Designing a minibinder for a bacterial universal stress protein

The site on this universal stress protein mixes greasy side chains with charged and polar ones, spread over helices and loops. A binder has to cover the nonpolar surface without stripping water from polar groups that then find no partner.

The target sequence: MFNKIMVATDLSERSMQALRFAVDLALKYDAEIMLLHVISDFMSKEEMVMLRVSVHNFEDIQKQLAISAKEIMETELQRIGASGIKHKLVLREGNPFKEIIHTSEELGADLLVITTNGRTGINEKLMGSTAEHIVRHCKVPMLIVRTDS

The starting binder, 93 residues long: EKYRKYVINGDVYLVVGGKRLKLPKGFEVLRIFPFYNEDEDDTLFIFILRSEDGALAVLAFLADKDGNVLRVWRSASFYPYFSDEEVLERLEQ

The predicted pose of the binder on its target:
Amino acid sequence: MFNKIMVATDLSERSMQALRFAVDLALKYDAEIMLLHVISDFMSKEEMVMLRVSVHNFEDIQKQLAISAKEIMETELQRIGASGIKHKLVLREGNPFKEIIHTSEELGADLLVITTNGRTGINEKLMGSTAEHIVRHCKVPMLIVRTDS
Amino acid sequence: EKYRKYVINGDVYLVVGGKRLKLPKGFEVLRIFPFYNEDEDDTLFIFILRSEDGALAVLAFLADKDGNVLRVWRSASFYPYFSDEEVLERLEQ
């Protein structure tokens, strides 16, 4: 029985397919959905200091990323008719693999839902390596969705 | 003033210091953050991008006054598409 179902997404259409499975389970178990996006780092703090990017400037960039991520997640929930389900939008910053594991444990998720899909037509697919790492290291029960169907 | 963005046939270009840099295909530009460094006379550009399949990505590069790209950074979601060398090559077109 599941009460808190976490869905981790990079906001792509393929990773969002997993959300539909989580919504179906949440309806059946009367569970809360936690939709998680990790805003990944692109530049180290040391590099920002060397390039004289202020903390304020960096915070503005992260804020815009967070606004964009929330809008995408809300739009997707509306598109699949799930806006009325108990849900929480969760944003974290850092390494996606590490933050997904940490946040799932921190927030007490009893199911973590992720995809292993690669992007068809793009031969360099790295979502699978993140998913593989999560599978090996995360202690939360998982549903792994294959999305090429 | 320090750069100009334009779109030709769905491709996004940036003009810096008289050089035309083509952004990687398959991304929509959501926001550009230019940071000019007066001491070095170079500019750090940070782009918030959205891929065709909806993912958010970040691309950053440091360009000198002549439009030469000195260094590139990118988020993990951008990483699956191109190596640093491929990004540099495409930006210098």

All structures and outcomes here come from a computer model rather than measurement, and real binding may differ. Each step makes substitutions in the parent sequence, the best binder so far, and is compared with it.

Step 1. Q: The binder's Leu30, Asn37 and Arg74 only graze the target's Ser68, Arg52 and Phe42, respectively. What happens with phenylalanine in place of Leu30, leucine in place of Asn37 and glutamate in place of Arg74? A: The variant comes out far behind in the prediction, with no reliable binding arrangement. Such faint original contacts do not explain the loss. The starting binder remains the parent.

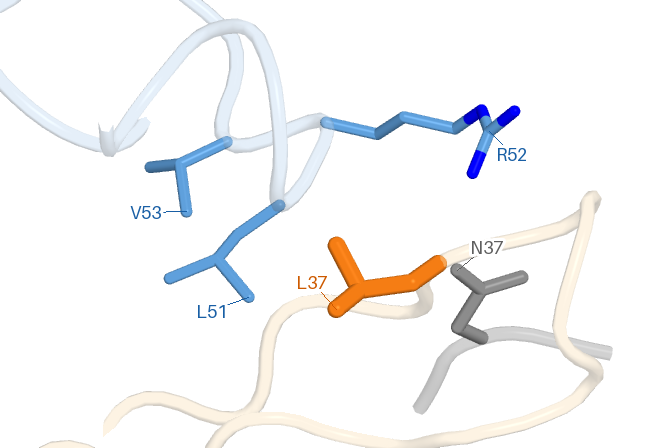
Leucine in place of Asn37, overlaid on the parent's pose near the target's Leu51, Arg52 and Val53, with the old side chain gray, the new one orange and the target blue. These views use one predicted model apiece and draw its polar contacts as dashes; the description keeps to bonds found in a majority of the models.

Step 2. Q: The binder's Leu56 rests against the target's Leu11, Ser68, Ala69 and Ile72, and Arg71 forms a salt bridge with the target's Glu47. What about lysine in place of Leu56 and tyrosine in place of Arg71? A: They are predicted to destabilize the complex greatly, and the model cannot place the binder with confidence. Burying a charge in a mostly nonpolar patch is a plausible cost, as is losing the salt bridge.

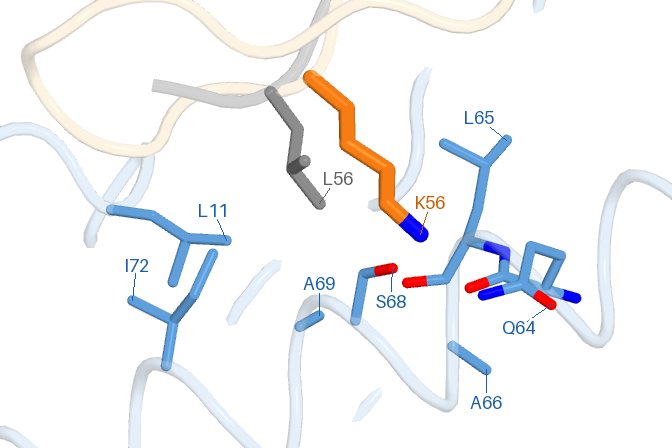
Lysine in place of Leu56, overlaid on the parent's pose near the target's Leu11, Ala69 and Ile72.

Step 3. Q: The binder's Leu30 brushes the target's Ser68, Arg50 lies against the target's Ile72, and Tyr79 has no lasting contact. How do phenylalanine in place of Leu30, histidine in place of Arg50 and phenylalanine in place of Tyr79 fare? A: They come out plainly behind in the prediction. Phe30 packs against the target's Ser68, and His50 hydrogen-bonds to it while still touching Ile72; Phe79 makes no steady contact. The binder's Leu56 loses that serine, so the new contacts may just displace an existing one.

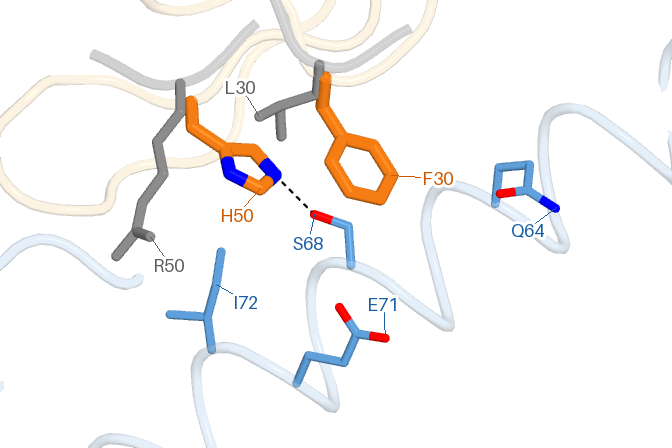
Histidine in place of Arg50 and phenylalanine in place of Leu30, beside the target's Ser68 and Ile72.

Step 4. Q: The binder's Arg50 meets the target's Ile72, Val58 meets Phe42 and Leu65, and Ser75 skims Ser40, Asp41 and Phe42. What follows from methionine in place of Arg50, phenylalanine in place of Val58 and phenylalanine in place of Ser75? A: The design falls far behind in the prediction and has no dependable pose. Two added rings may overcrowd the area around the target's Phe42.

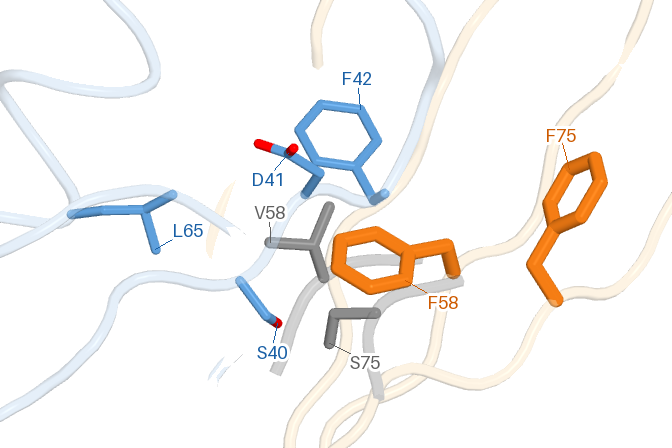
Phenylalanines in place of Ser75 and Val58, overlaid on the parent's pose near the target's Phe42 and Leu65.

Step 5. Q: The binder's Arg31 hydrogen-bonds to the target's Gln64, Leu44 touches Met43 and Leu51, and Ala55 touches Ser12. What do histidine in place of Arg31, serine in place of Leu44 and proline in place of Ala55 do? A: Together they are predicted to stabilize the complex greatly, giving a new parent sequence. His31 packs against the target's Gln64, Ser44 hydrogen-bonds to the backbone of Leu51, and Pro55 reaches Arg119 as well as Ser12. The binder's Asp42, Leu56 and Ala60 gain contacts with the target's Arg52, Leu65 and Leu51, respectively. The small serine may let the surfaces settle closer, though no substitution can be credited alone.

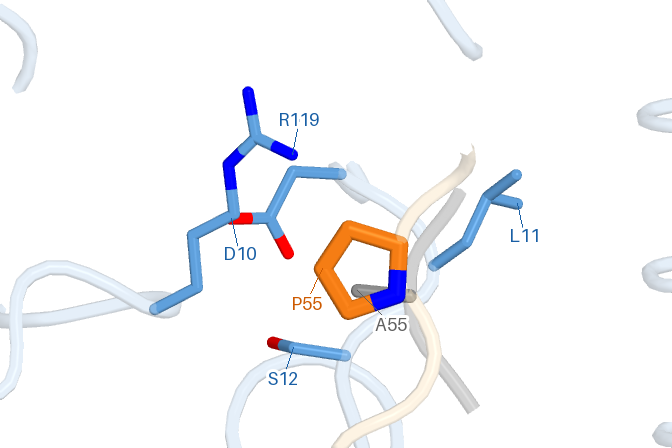
Proline in place of Ala55, beside the target's Ser12 and Arg119.

Step 6. Q: The binder's Phe35 covers the target's Asn57 and Ile61, and Ile48 covers Gln64 and Leu65. What is the effect of leucine in place of Phe35 and serine in place of Ile48? A: The pair is predicted to destabilize the complex plainly. Leu35 trades the target's Ile61 for Val53, and Ser48 hardly reaches Leu65. The binder's Asp53 loses its backbone hydrogen bond to the target's Glu13, which the like-charged binder Glu52 now approaches. Thinner cover over the target's helix probably outweighs the few contacts gained.

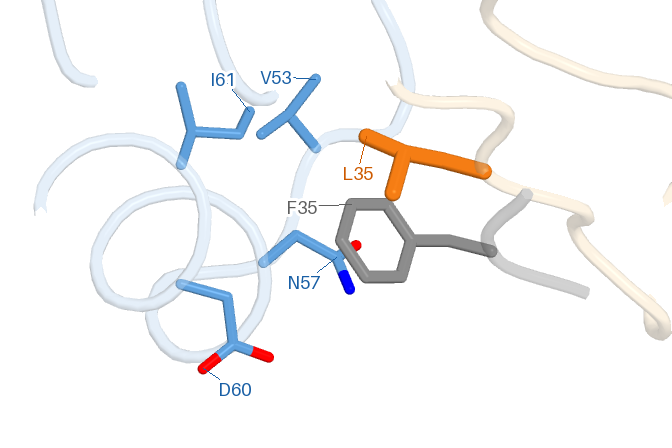
Leucine in place of Phe35, beside the target's Val53, Asn57 and Ile61.

Step 7. Q: The binder's Ile46 sits against the target's Ile61, while Leu30 and Ser77 graze Ser68 and Arg119, respectively. What about serine in place of Leu30, methionine in place of Ile46 and tryptophan in place of Ser77? A: The prediction puts this variant far behind. Met46 adds the target's Phe42 and Met43, but Ser30 and Trp77 hold no steady contact. The binder shifts, losing packing against the target's Asp60 and Gln64, so the longer methionine may gain reach at the expense of overall fit.

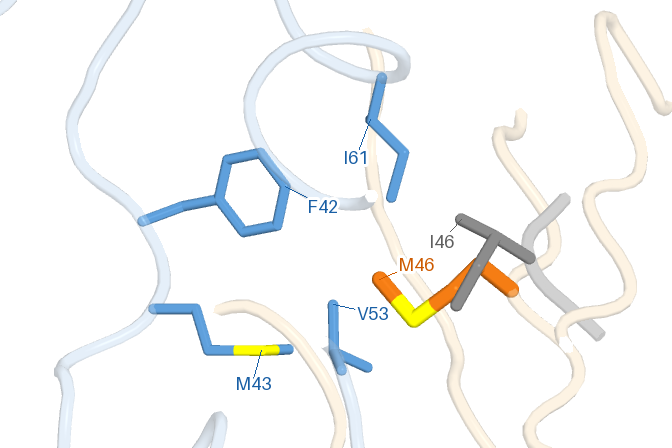
Methionine in place of Ile46, beside the target's Phe42, Met43 and Ile61.

Step 8. Q: The binder's Leu30 skims the target's Ser68, Asn37 touches Arg52, and Leu56 nestles among Leu11, Leu65, Ser68, Ala69 and Ile72. How do isoleucine in place of Leu30, proline in place of Asn37 and glutamine in place of Leu56 fare? A: A large destabilization is predicted, with no trustworthy pose. Glutamine's amide probably suits the greasy patch poorly, and proline, lacking a backbone NH, may disturb the binder's strand.

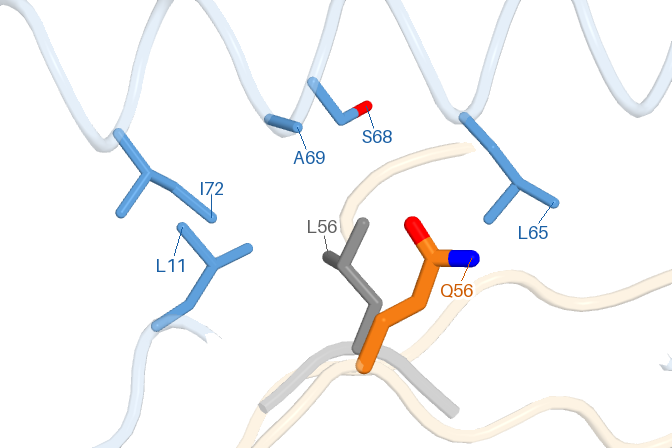
Glutamine in place of Leu56, overlaid on the parent's pose near the target's Leu11, Leu65 and Ile72.

Step 9. Q: The binder's Glu40 forms a salt bridge with the target's Arg52, Pro55 touches Ser12 and Arg119, and Ala60 touches Leu51. What happens with alanine in place of Glu40, leucine in place of Pro55 and valine in place of Ala60? A: The variant comes out about level in the prediction, and the parent stays. Ala40 still touches the target's Arg52 without the bridge, Leu55 swaps Arg119 for Asp10, and Val60 keeps Leu51. These positions seem to allow some variation, unless gains and losses cancel.

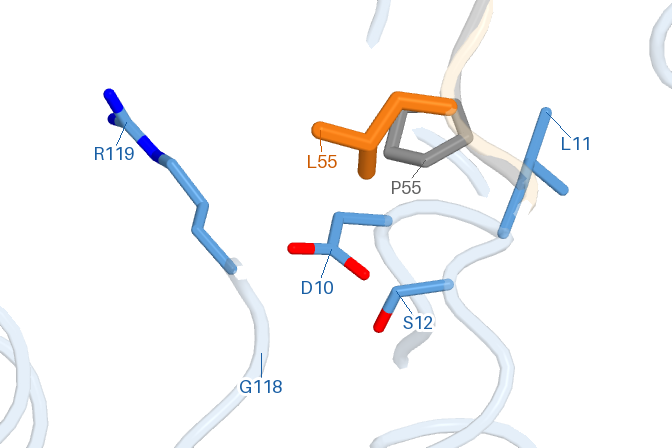
Leucine in place of Pro55, beside the target's Asp10, Ser12 and Arg119.

Step 10. Q: The binder's His31 and Ile48 both lean on the target's Gln64, and Ile48 also on Leu65. What comes of asparagine in place of His31 and tryptophan in place of Ile48? A: The design lands far behind in the prediction, without a convincing pose. Tryptophan may be too bulky here; taken with step 6, this suggests that position 48 suits a medium nonpolar side chain.

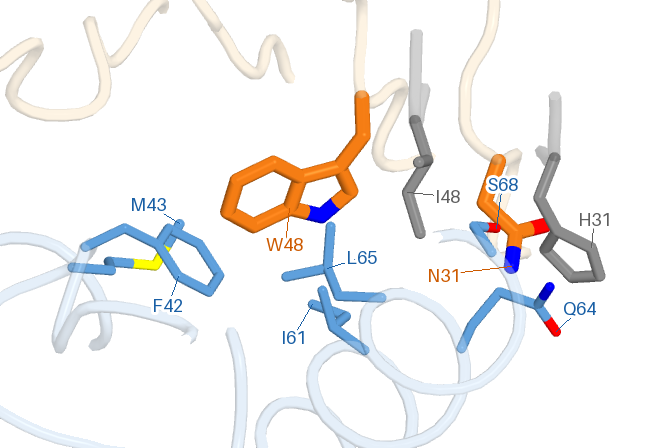
Tryptophan in place of Ile48 and asparagine in place of His31, overlaid on the parent's pose near the target's Gln64 and Leu65.

Step 11. Q: The binder's Phe45 has no lasting target contact, and Ser77 only brushes the target's Arg119. What do valine in place of Phe45 and glutamate in place of Ser77 do? A: This pair comes out plainly ahead in the prediction and is carried into the parent sequence. Glu77 forms a salt bridge with the target's Arg119, while Val45 makes no steady contact. The charge pairing is the likelier reason, though valine could help within the binder's own fold.

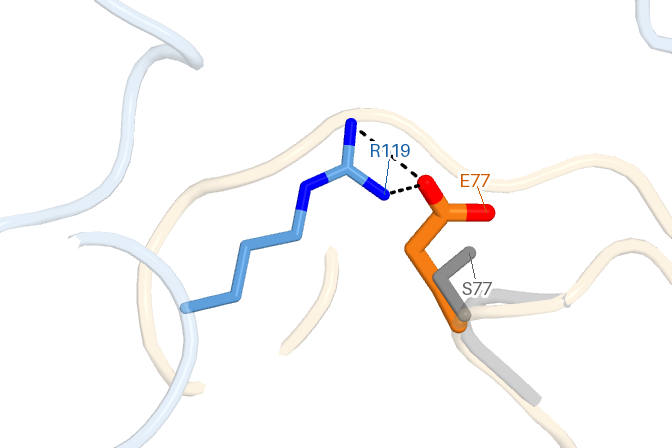
Glutamate in place of Ser77, beside the target's Arg119.

Step 12. Q: The binder's Asn37 touches the target's Arg52, Ala60 touches Leu51, and Glu77 pairs with Arg119. What about aspartate in place of Asn37, asparagine in place of Ala60 and leucine in place of Glu77? A: They are predicted to destabilize the complex greatly. Asp37 gains a salt bridge to the target's Arg52 and Asn60 still meets Leu51, but Leu77 lets go of Arg119. The binder's Ser44 also loses a hydrogen bond to the target's backbone. These losses, plus an amide against a leucine, may outweigh the new bridge.

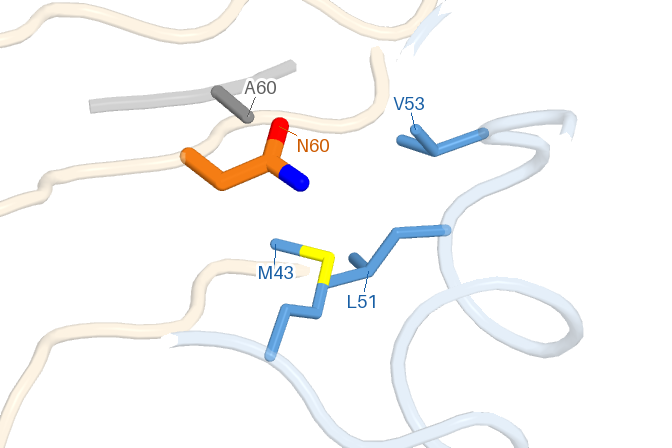
Asparagine in place of Ala60, beside the target's Met43, Leu51 and Val53.

Step 13. Q: The binder's Pro34 has no steady contact, Ile46 meets the target's Ile61, and Trp73 spans Phe42, Met43, Glu47 and Leu51, hydrogen-bonding to Glu47. How do phenylalanine in place of Pro34, valine in place of Ile46 and lysine in place of Trp73 fare? A: The prediction leaves them plainly behind. Phe34 finds no partner, and Val46 keeps the target's Ile61. Lys73 forms a salt bridge with the target's Glu47 and retains Leu51 but loses Phe42 and Met43, suggesting that charge cannot replace the broad ring.

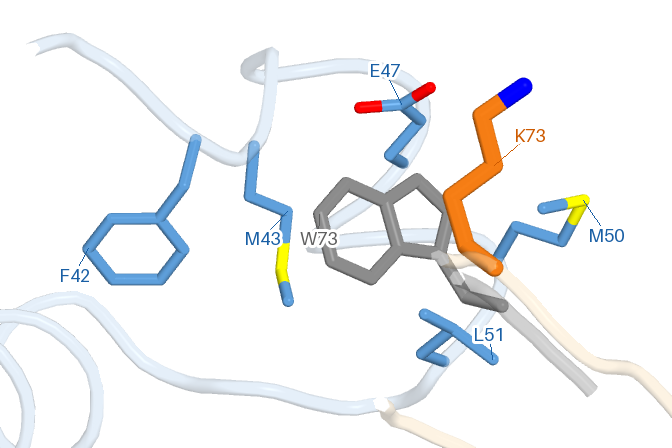
Lysine in place of Trp73, beside the target's Phe42, Met43, Glu47 and Leu51.

Step 14. Q: The binder's Leu56 fills the patch around the target's Leu11, Leu65 and Ile72, Phe61 grazes Leu51, and Leu62 touches Arg52. What follows from valine in place of Leu56, tyrosine in place of Phe61 and glutamate in place of Leu62? A: The variant trails far behind in the prediction, and its placement is uncertain. Valine may be too short for the patch. With steps 2 and 8, this hints that leucine's shape and greasiness both matter, although position 56 never changes alone.

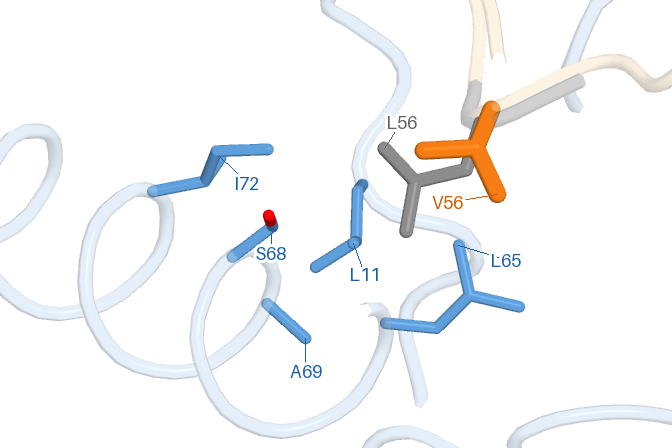
Valine in place of Leu56, overlaid on the parent's pose near the target's Leu11, Leu65 and Ile72.

Step 15. Q: The binder's Phe35 covers the target's Asn57 and Ile61, Ser44 hydrogen-bonds to the backbone of Leu51 and Arg52, and Phe61 skims Leu51. What happens with valine in place of Phe35, glutamate in place of Ser44 and tryptophan in place of Phe61? A: The complex is predicted to be greatly destabilized, and no reliable pose emerges. Glutamate probably cannot fit where serine meets the backbone, and valine offers less cover than a ring.

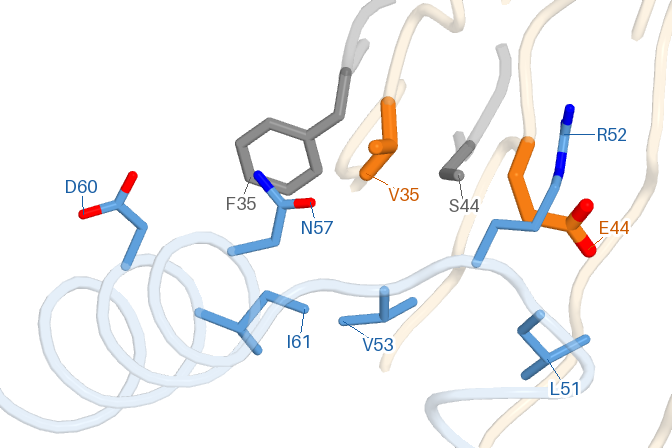
Glutamate in place of Ser44 and valine in place of Phe35, near the target's Leu51, Arg52, Asn57 and Ile61.

Step 16. Q: The binder's Ser44 bonds to the target's backbone at Leu51 and Arg52, Val58 touches Phe42 and Leu65, and Leu62 touches Arg52. What about asparagine in place of Ser44, threonine in place of Val58 and isoleucine in place of Leu62? A: These come out far behind in the prediction. Asn44 keeps only the bond to the target's Leu51, Thr58 barely reaches Phe42, and Ile62 adds Leu51. The binder's Asn37, Glu40 and Asp42 each lose an interaction with the target's Arg52. The larger asparagine may push that loop away, while threonine brings a hydroxyl into a nonpolar spot.

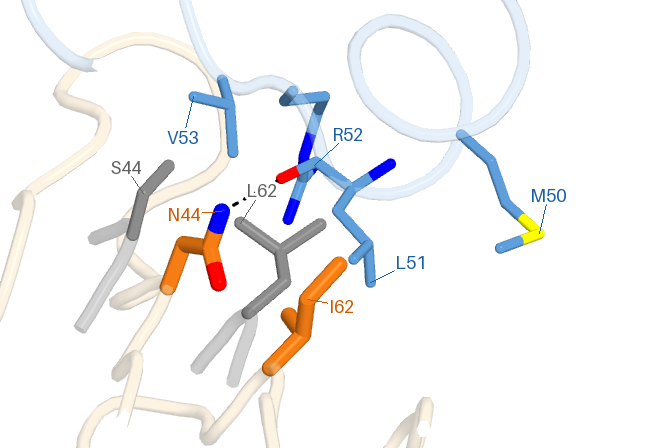
Asparagine in place of Ser44 and isoleucine in place of Leu62, beside the target's Leu51 and Arg52.

Step 17. Q: The binder's Asn37 and Glu40 both touch the target's Arg52, Glu40 with a salt bridge. What do tyrosine in place of Asn37 and tyrosine in place of Glu40 do? A: They are predicted to destabilize the complex greatly. Tyr37 hydrogen-bonds to the target's Asn57 and Arg52 backbone, but Tyr40 scarcely touches Arg52. The binder's Ser44 loses its bond to that backbone, and packing against the target's Asp60 and Gln64 slips. Since step 9 gives up the same bridge without net cost, bulk is the likelier problem.

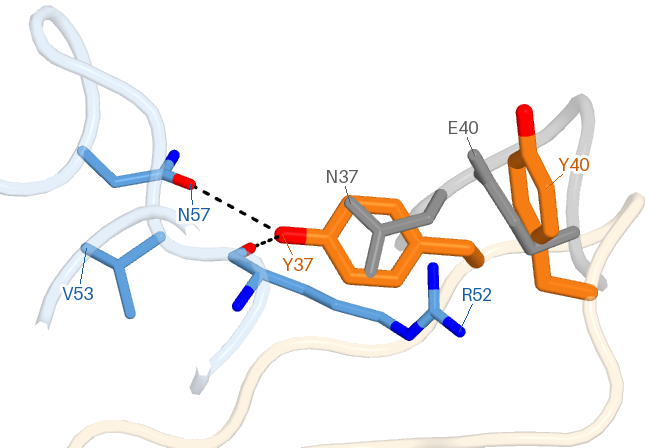
Tyrosines in place of Asn37 and Glu40, beside the target's Arg52, Val53 and Asn57.

The best design overall comes from step 11 and carries His31, Ser44, Val45, Pro55 and Glu77. It comes out far ahead of the starting binder in the prediction, with a confidently modelled interface.

Its sequence: EKYRKYVINGDVYLVVGGKRLKLPKGFEVLHIFPFYNEDEDDTSVIFILRSEDGPLAVLAFLADKDGNVLRVWRSAEFYPYFSDEEVLERLEQ

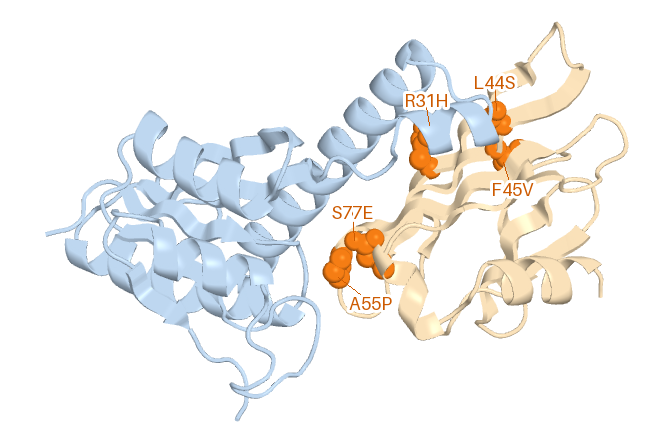
The final complex, with the target pale blue, the binder pale orange and side chains that differ from the start as orange spheres.

What does this target want from a binder? Because substitutions always come in groups, preferences at single positions are inferences. The predictions favor a fitted nonpolar face on the binder's strands: Leu56 among the target's Leu11, Leu65, Ala69 and Ile72, medium aliphatic side chains at 46, 48 and 58 against Ile61, Leu65 and Phe42, and aromatic rings at 33 and 35 over Ile61. The binder's Trp73 supplies both a broad ring for the target's Phe42, Met43 and Leu51 and a hydrogen bond to Glu47.

Around that face, the predictions favor a small serine at binder position 44 for the target's Leu51 and Arg52 backbone, His31 against Gln64, Pro55 against Ser12, and an acid at 77 for Arg119. The binder's Glu40 and Asp42 pair with the target's Arg52, though the Glu40 bridge appears dispensable. The predictions disfavor polar side chains at binder positions 48, 56 and 58, large rings at 48 and 58, smaller side chains at 35 and 56, and added bulk at 44 or at 37 and 40 together. An extra hydrogen bond or salt bridge seems a poor trade when it disturbs the existing packing.